# Edits to a minibinder against a TraR/DksA family regulator

The target is a TraR/DksA family transcriptional regulator from Bacteroidota.

Target sequence: MKKTTDEIRLKVVAEIEKTEKTITKLEELSKPVTSTDAIGHVSRMNSINNDTVLAIPLNNAKIKLASLNKVMAQIGTDDFGKCLKCHKPIALGRILFRPQSLLCIKCAK

Starting binder sequence: SLEEELEEKLEEAGLYEPIQQDPELRKIPKKALKAIRKSLKKVNKKEGKEVKDQMLELLVGFVEKYLEDKDINLKEAFKEIKENMPFIIREAQQ

The two are predicted to dock like this:
């Protein structure tokens, strides 16, 4: 159990870093471009449409990061690996591939 | 069969219909289930049901991840699935 918990902790750390990079990238793409060097490839006059297109993936990434941070805080406690809704164990296979999991597959629908 | 059990889990997760619309995703269960059958031969019968269930949950988690980010390299994702199988077996034997 402790060895498996340490492996899960490493997966959570790696996924946090990846998700933070995704958020930074999406936020950068949502900002107006004022540089003449890049202005030919990006038009910020359509920024309302860009904000709409990027808002869903950006919000999803922020929710994922919040979930990962909560999992990180739970590792090593009795709450780790339990579904927040039904309180049953979350399948280990689900946790290994989706370390941000706070709900079992039935509750996550 | 493993195929039927996987389909049942995918339906419970709401993932069955999205997979039908993605030809690349439909190929993965065949290879993954073969790997699962091979792994189950190494596990005694008492632990085999638990190991099987957890490995099917691993596949469902992969499908969820792929549908969220279709830029995933499928060959590398399948390698990751296989690399997680020892953790499932180790935990079931404790």

All structures and effects on binding described here are computed, and none has been measured.

## 1. K to R at position 65

Changing K to R at position 65, in binder helix 4, leaves predicted binding about level with the starting design, which is the first reference. The lysine lies against target F97. Arginine keeps that contact and the positive charge, and adds a hydrogen bond to the F97 backbone. The added bond brings no clear benefit, and the edit is not kept.

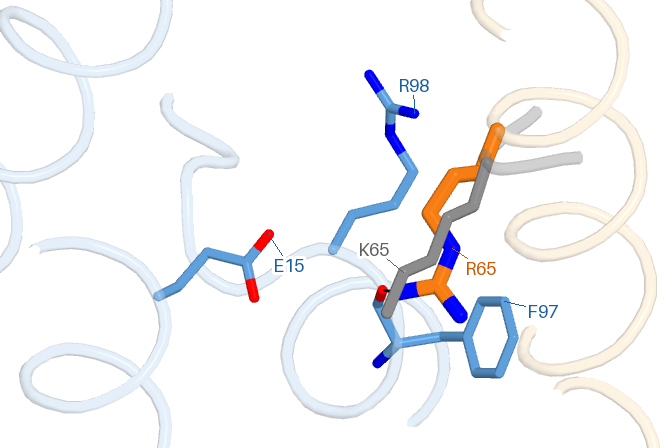
K to R at position 65, with the old side chain in gray, the new one in orange and target E15, F97 and R98 in blue. Throughout, dashed lines are the polar contacts of just the one model drawn; only those that persist from model to model count as bonds in the text.

## 2. I to R at position 88

The edit of I to R at position 88, in binder helix 5, is predicted to weaken binding greatly. Isoleucine makes a hydrophobic contact with target L96, whereas the variant cannot be placed reliably on the target. A long, charged side chain is probably costly to bury beside a leucine. The reference stands.

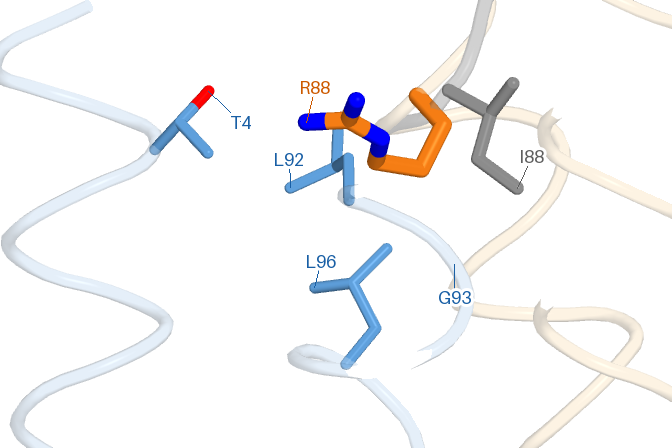
I to R at position 88, overlaid on the reference pose, with target T4, L92, G93 and L96.

## 3. E to G at position 91

With E to G at position 91, late in binder helix 5, the modelled interface deteriorates. Glutamate rests against target M1 and L92 and hydrogen-bonds to T4, while glycine only grazes M1. Binder Q54 and I88 also lose their respective contacts with target L92 and L96, although binder L58 now reaches L96. Both the missing side chain and glycine's low helix propensity may contribute. Glutamate stays.

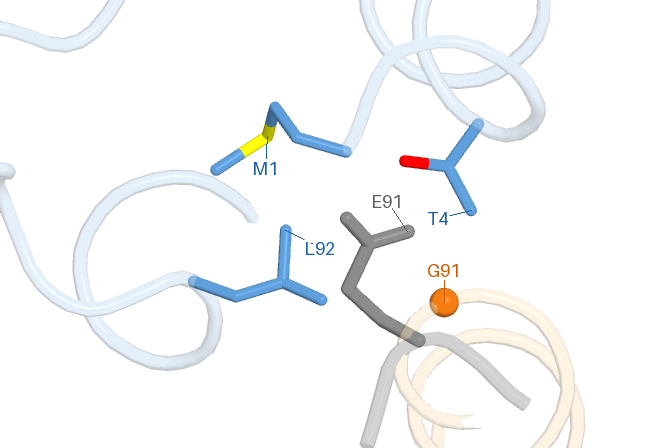
E to G at position 91, beside target M1, T4 and L92.

## 4. I to M at position 88

A variant with I to M at position 88 is predicted to bind more weakly and is set aside. No dependable pose shows what replaces the isoleucine's contact with target L96. Methionine is also hydrophobic, but it is unbranched and more flexible, which suggests that shape matters here as well as nonpolar character.

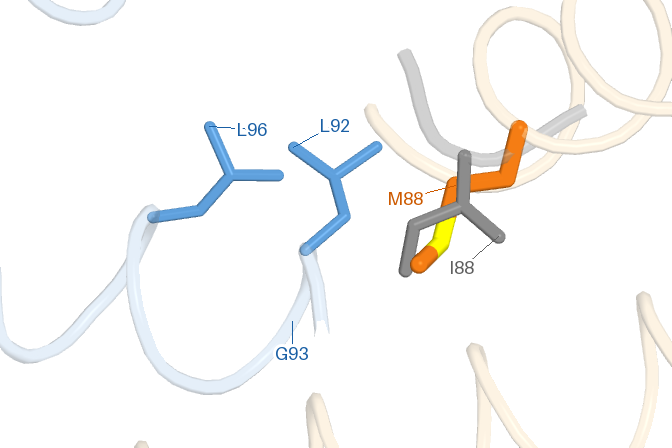
I to M at position 88, near target L92, G93 and L96.

## 5. I to T at position 88

Changing I to T at position 88 makes the modelled interface deteriorate sharply. The variant's placement is uncertain, so its contacts cannot be read. Threonine branches like isoleucine but is smaller and carries a hydroxyl, so branching alone appears insufficient beside target L96. Isoleucine is retained, and the milder loss with methionine than with threonine or arginine fits a preference for a nonpolar residue.

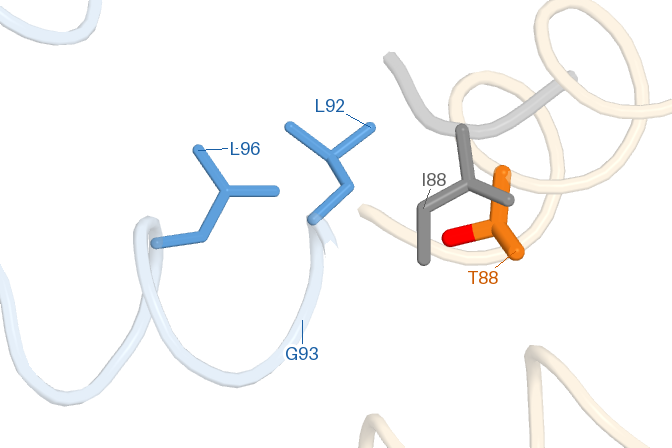
I to T at position 88, with target L92, G93 and L96.

## 6. A to F at position 77

The edit of A to F at position 77, in binder helix 5, has little effect on predicted binding. Alanine scarcely reaches target F97, while phenylalanine sits against it. Elsewhere, binder K65 gains a salt bridge to target E15 and binder F87 meets target L92, but binder N84 loses its hydrogen bond to target K11. These changes may offset one another, and the edit is not adopted.

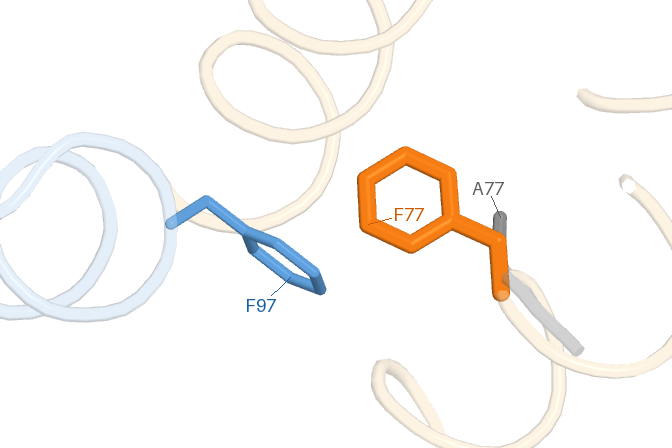
A to F at position 77, next to target F97.

## 7. G to F at position 61

With G to F at position 61, in helix 4, the binder is predicted to bind far more weakly. Glycine lies just within reach of target F97 and R98, and the variant has no well-defined bound arrangement. The absence of a side chain probably lets the helix approach closely, leaving no room for an aromatic ring. The reference keeps glycine.

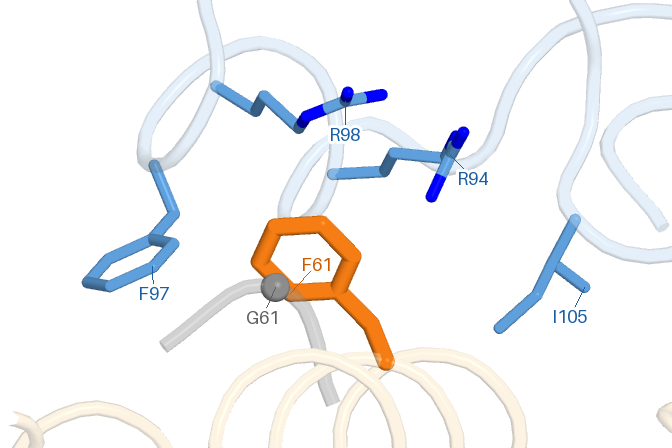
G to F at position 61, among target R94, F97, R98 and I105.

## 8. A to Q at position 13

With A to Q at position 13, in binder helix 1, the modelled interface improves. Both residues contact target I105, which binder E57 now touches too. Meanwhile, binder E12 loses its backbone hydrogen bond to target K109, and binder Q54 and K65 ease away from target L92 and F97, respectively. Fuller coverage of I105 may help, though the contacts do not clearly explain the gain. This variant becomes the reference.

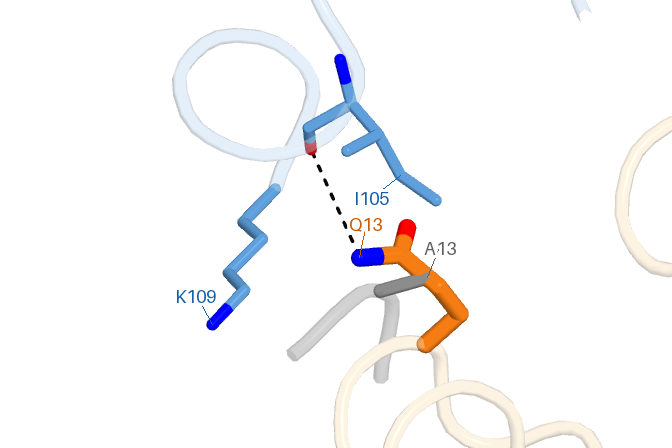
A to Q at position 13, beside target I105 and K109.

## 9. Edits at positions 61, 62 and 68

Combining G to Y at position 61, F to M at position 62 and E to S at position 68, all in binder helix 4, is predicted to weaken binding severely. In the reference, binder G61 and F62 face target F97, and binder E68 forms a salt bridge with target R98. The variant yields no trustworthy pose and is discarded. Crowding, a lost aromatic contact and a lost charge pair are all plausible causes that cannot be separated here.

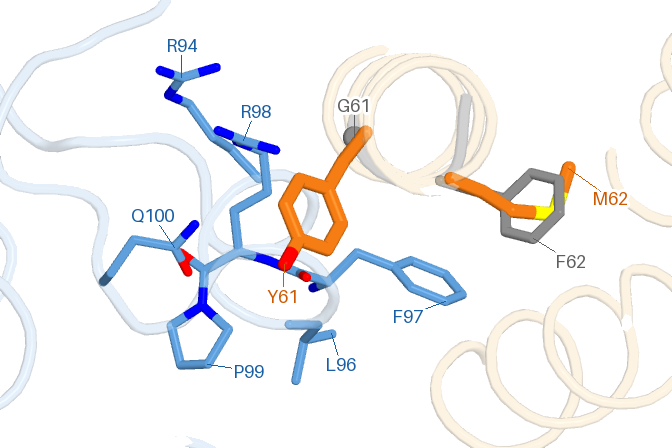
G to Y at position 61 and F to M at position 62, overlaid on the reference pose, with target R94, L96, F97, R98, P99 and Q100.

## 10. G to A at position 61

The edit of G to A at position 61 is predicted to weaken binding. Alanine makes fuller contact than glycine with target F97 and R98, and binder Q54 and K65 regain their contacts with target L92 and F97. However, binder D69 loses a salt bridge to target K18, and binder R90 no longer rests on target K3. Even a methyl group may shift how the binder sits, consistent with the larger penalty for phenylalanine. Glycine is retained.

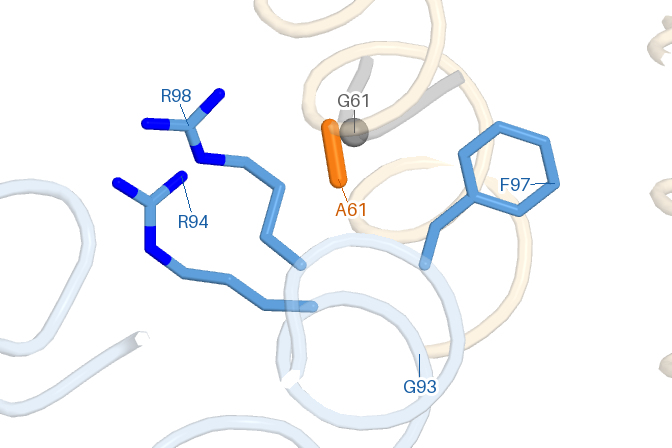
G to A at position 61, with target G93, R94, F97 and R98.

## 11. Edits at positions 57, 87 and 94

A binder carrying E to M at position 57, F to H at position 87 and Q to V at position 94 is predicted to bind much more weakly. In the reference, binder E57 in helix 4 contacts target A91 and I105, binder F87 in helix 5 lies against target E7, and the binder's terminal Q94 hydrogen-bonds to the backbone of target M1. The new arrangement is too uncertain to interpret, and no single edit can be blamed. None is kept.

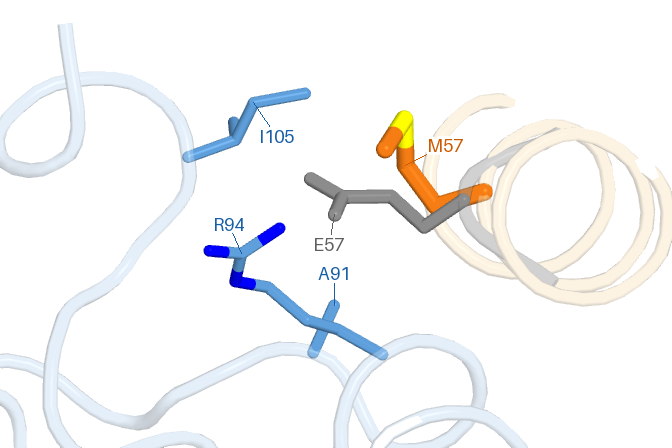
E to M at position 57, near target A91, R94 and I105.

## 12. Edits at positions 57, 58 and 69

With E to D at position 57, L to D at position 58 and D to Y at position 69, the modelled interface deteriorates greatly. In the reference, binder E57 meets target A91 and I105, binder L58 covers target G93, L96 and F97, and binder loop residue D69 pairs with target K18. The variant cannot be positioned with confidence. Aspartate at position 58 would put a charge against a nonpolar patch, but the shorter side chain at 57 and the lost charge at 69 could also matter. The reference is unchanged.

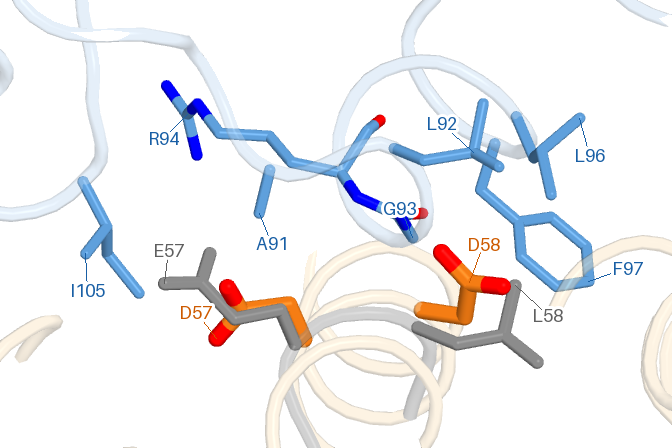
E to D at position 57 and L to D at position 58, overlaid on the reference pose, with target A91, L92, G93, R94, L96, F97 and I105.

## 13. E to Y at position 68

Changing E to Y at position 68, at the end of binder helix 4, is predicted to weaken binding substantially. Glutamate forms a salt bridge with target loop residue R98, which a bulky, neutral tyrosine cannot reproduce. The variant's own contacts are unresolved, but the result suggests that negative charge is valuable here, that the ring fits poorly, or both. The edit is dropped.

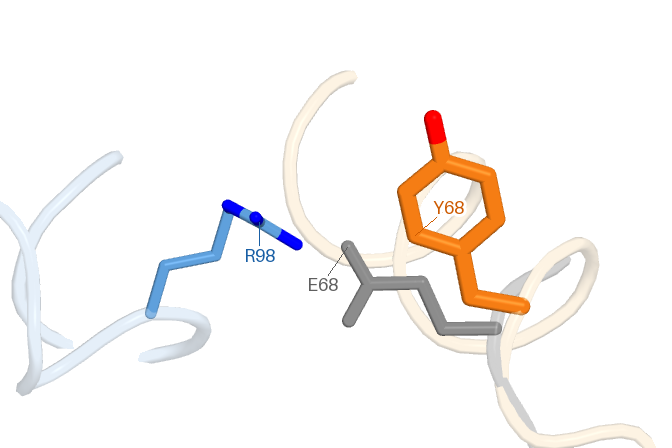
E to Y at position 68, overlaid on the reference pose, with target R98.

## 14. E to Q at position 57

The edit of E to Q at position 57, in binder helix 4, is predicted to strengthen binding. Glutamine preserves the contacts with target A91 and I105, and binder I88 gains one with target G93. Because the two side chains are similar in size, a likely explanation is that a neutral amide is easier than a carboxylate to hold against these nonpolar residues. The variant, carrying Q13 and Q57, becomes the reference.

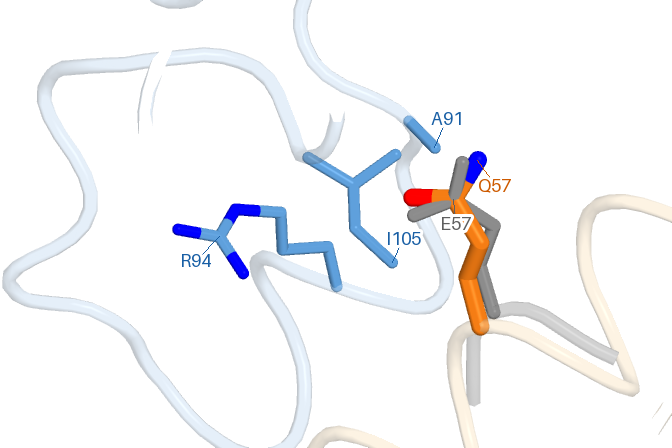
E to Q at position 57, beside target A91, R94 and I105.

## 15. Edits at positions 65, 77 and 87

With K to R at position 65, A to Q at position 77 and F to I at position 87, the binder is predicted to bind more tightly. In helix 4, binder K65 only brushes target F97 and R98, whereas R65 lies against F97 and hydrogen-bonds to its backbone, despite the nearby positive charge of R98. In helix 5, binder Q77 just reaches F97, where alanine has no steady contact. Binder I87 keeps the phenylalanine's contact with target E7 and adds a hydrophobic one with target L96.

Binder R90 also gains a salt bridge to target E7. Against this, binder L58 leaves target L96, and binder E68 and D69 lose salt bridges to target K64 and K18, respectively. Arginine at position 65 makes little difference alone in the starting design, and no variant isolates the source of this gain. All three edits enter the reference.

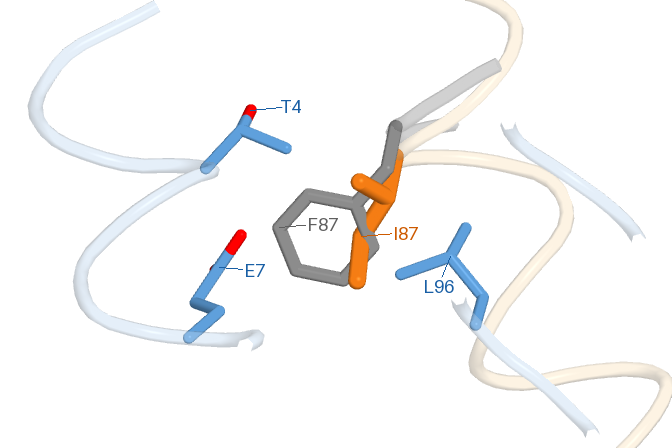
F to I at position 87, with target T4, E7 and L96.

## 16. E to R at position 64

Changing E to R at position 64, in binder helix 4, makes the modelled interface deteriorate severely. Glutamate forms salt bridges with target R94 and R98 and lies along the R98 side chain. No reliable complex emerges with arginine, which probably replaces that attraction with repulsion between positive charges. The reference retains glutamate.

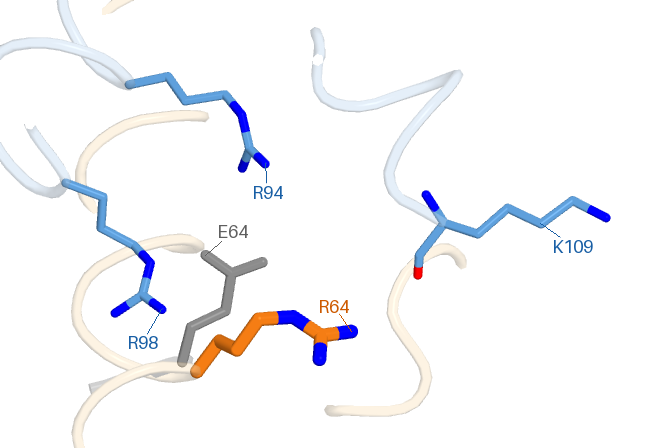
E to R at position 64, overlaid on the reference pose, with target R94, R98 and K109.

## 17. Q to S at position 13

A variant with Q to S at position 13, in binder helix 1, is predicted to bind about as tightly as the reference. Glutamine touches target I105 and K109, while serine reaches only I105. Binder K9 takes up contact with I105 as binder V60 loses it, and binder Q57 meets target G93. Neighbouring residues seem able to compensate for the shorter side chain. Glutamine stays.

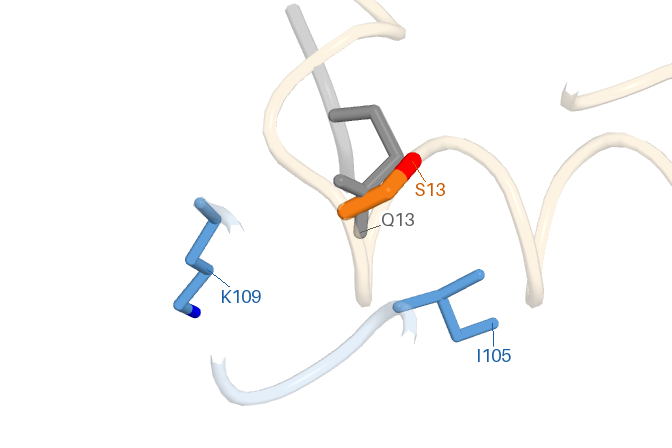
Q to S at position 13, near target I105 and K109.

## 18. V to A at position 60

With V to A at position 60, in binder helix 4, the modelled interface holds roughly steady. Valine rests against target I105, which alanine only skims. Binder Q13 loses contact with target K109, while binder Q57 gains one with target G93. The valine contact appears dispensable, perhaps because Q13 and Q57 also cover I105. The edit is not kept.

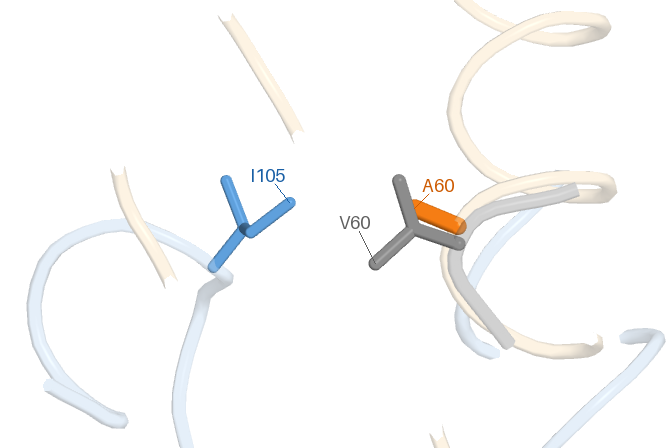
V to A at position 60, next to target I105.

## The final design and what the target wants

The best design is variant 15, which has a confidently modelled interface and is predicted to bind far more tightly than the start. It carries A to Q at position 13, E to Q at position 57, K to R at position 65, A to Q at position 77 and F to I at position 87.

Final binder sequence: SLEEELEEKLEEQGLYEPIQQDPELRKIPKKALKAIRKSLKKVNKKEGKEVKDQMLQLLVGFVERYLEDKDINLKEQFKEIKENMPIIIREAQQ

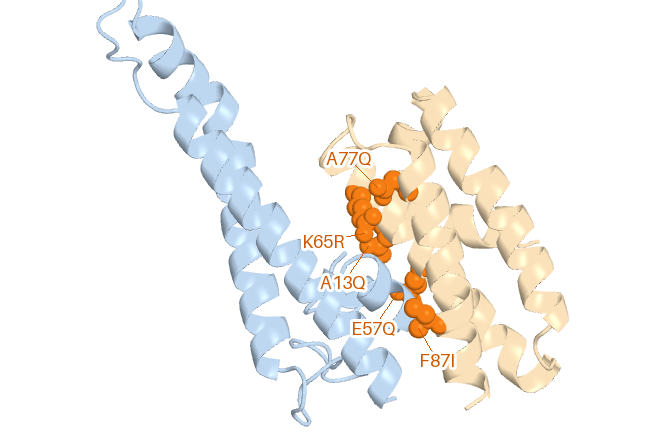
The whole final complex, with the target in pale blue, the binder in pale orange and the side chains that differ from the start as orange spheres.

The predictions favor a binder whose helices 4 and 5 cover the nonpolar patch formed by target L92, G93, L96 and F97. Binder L58, F62, I81, I87 and I88 supply the hydrophobic side chains, with isoleucine preferred at position 88 over every replacement tried. Position 61 is best left as glycine, since even alanine is unfavorable.

Beside this patch, the predictions favor glutamates at binder position 64, facing target R94 and R98, and at position 68, facing R98. Glutamate is also preferred over glycine at position 91, where it reaches target M1, T4 and L92. Against target A91 and I105, neutral glutamine suits position 57 better than glutamate. Position 13 favors glutamine over alanine and tolerates serine, and position 60 accepts valine or alanine. Binder R65, Q77 and I87 are supported as a set.

The changes to avoid, on these predictions, are added bulk at position 61, a polar or charged residue at 88, a positive charge at 64 and an aromatic ring in place of the acid at 68. Extra contact with target F97 does not by itself strengthen predicted binding.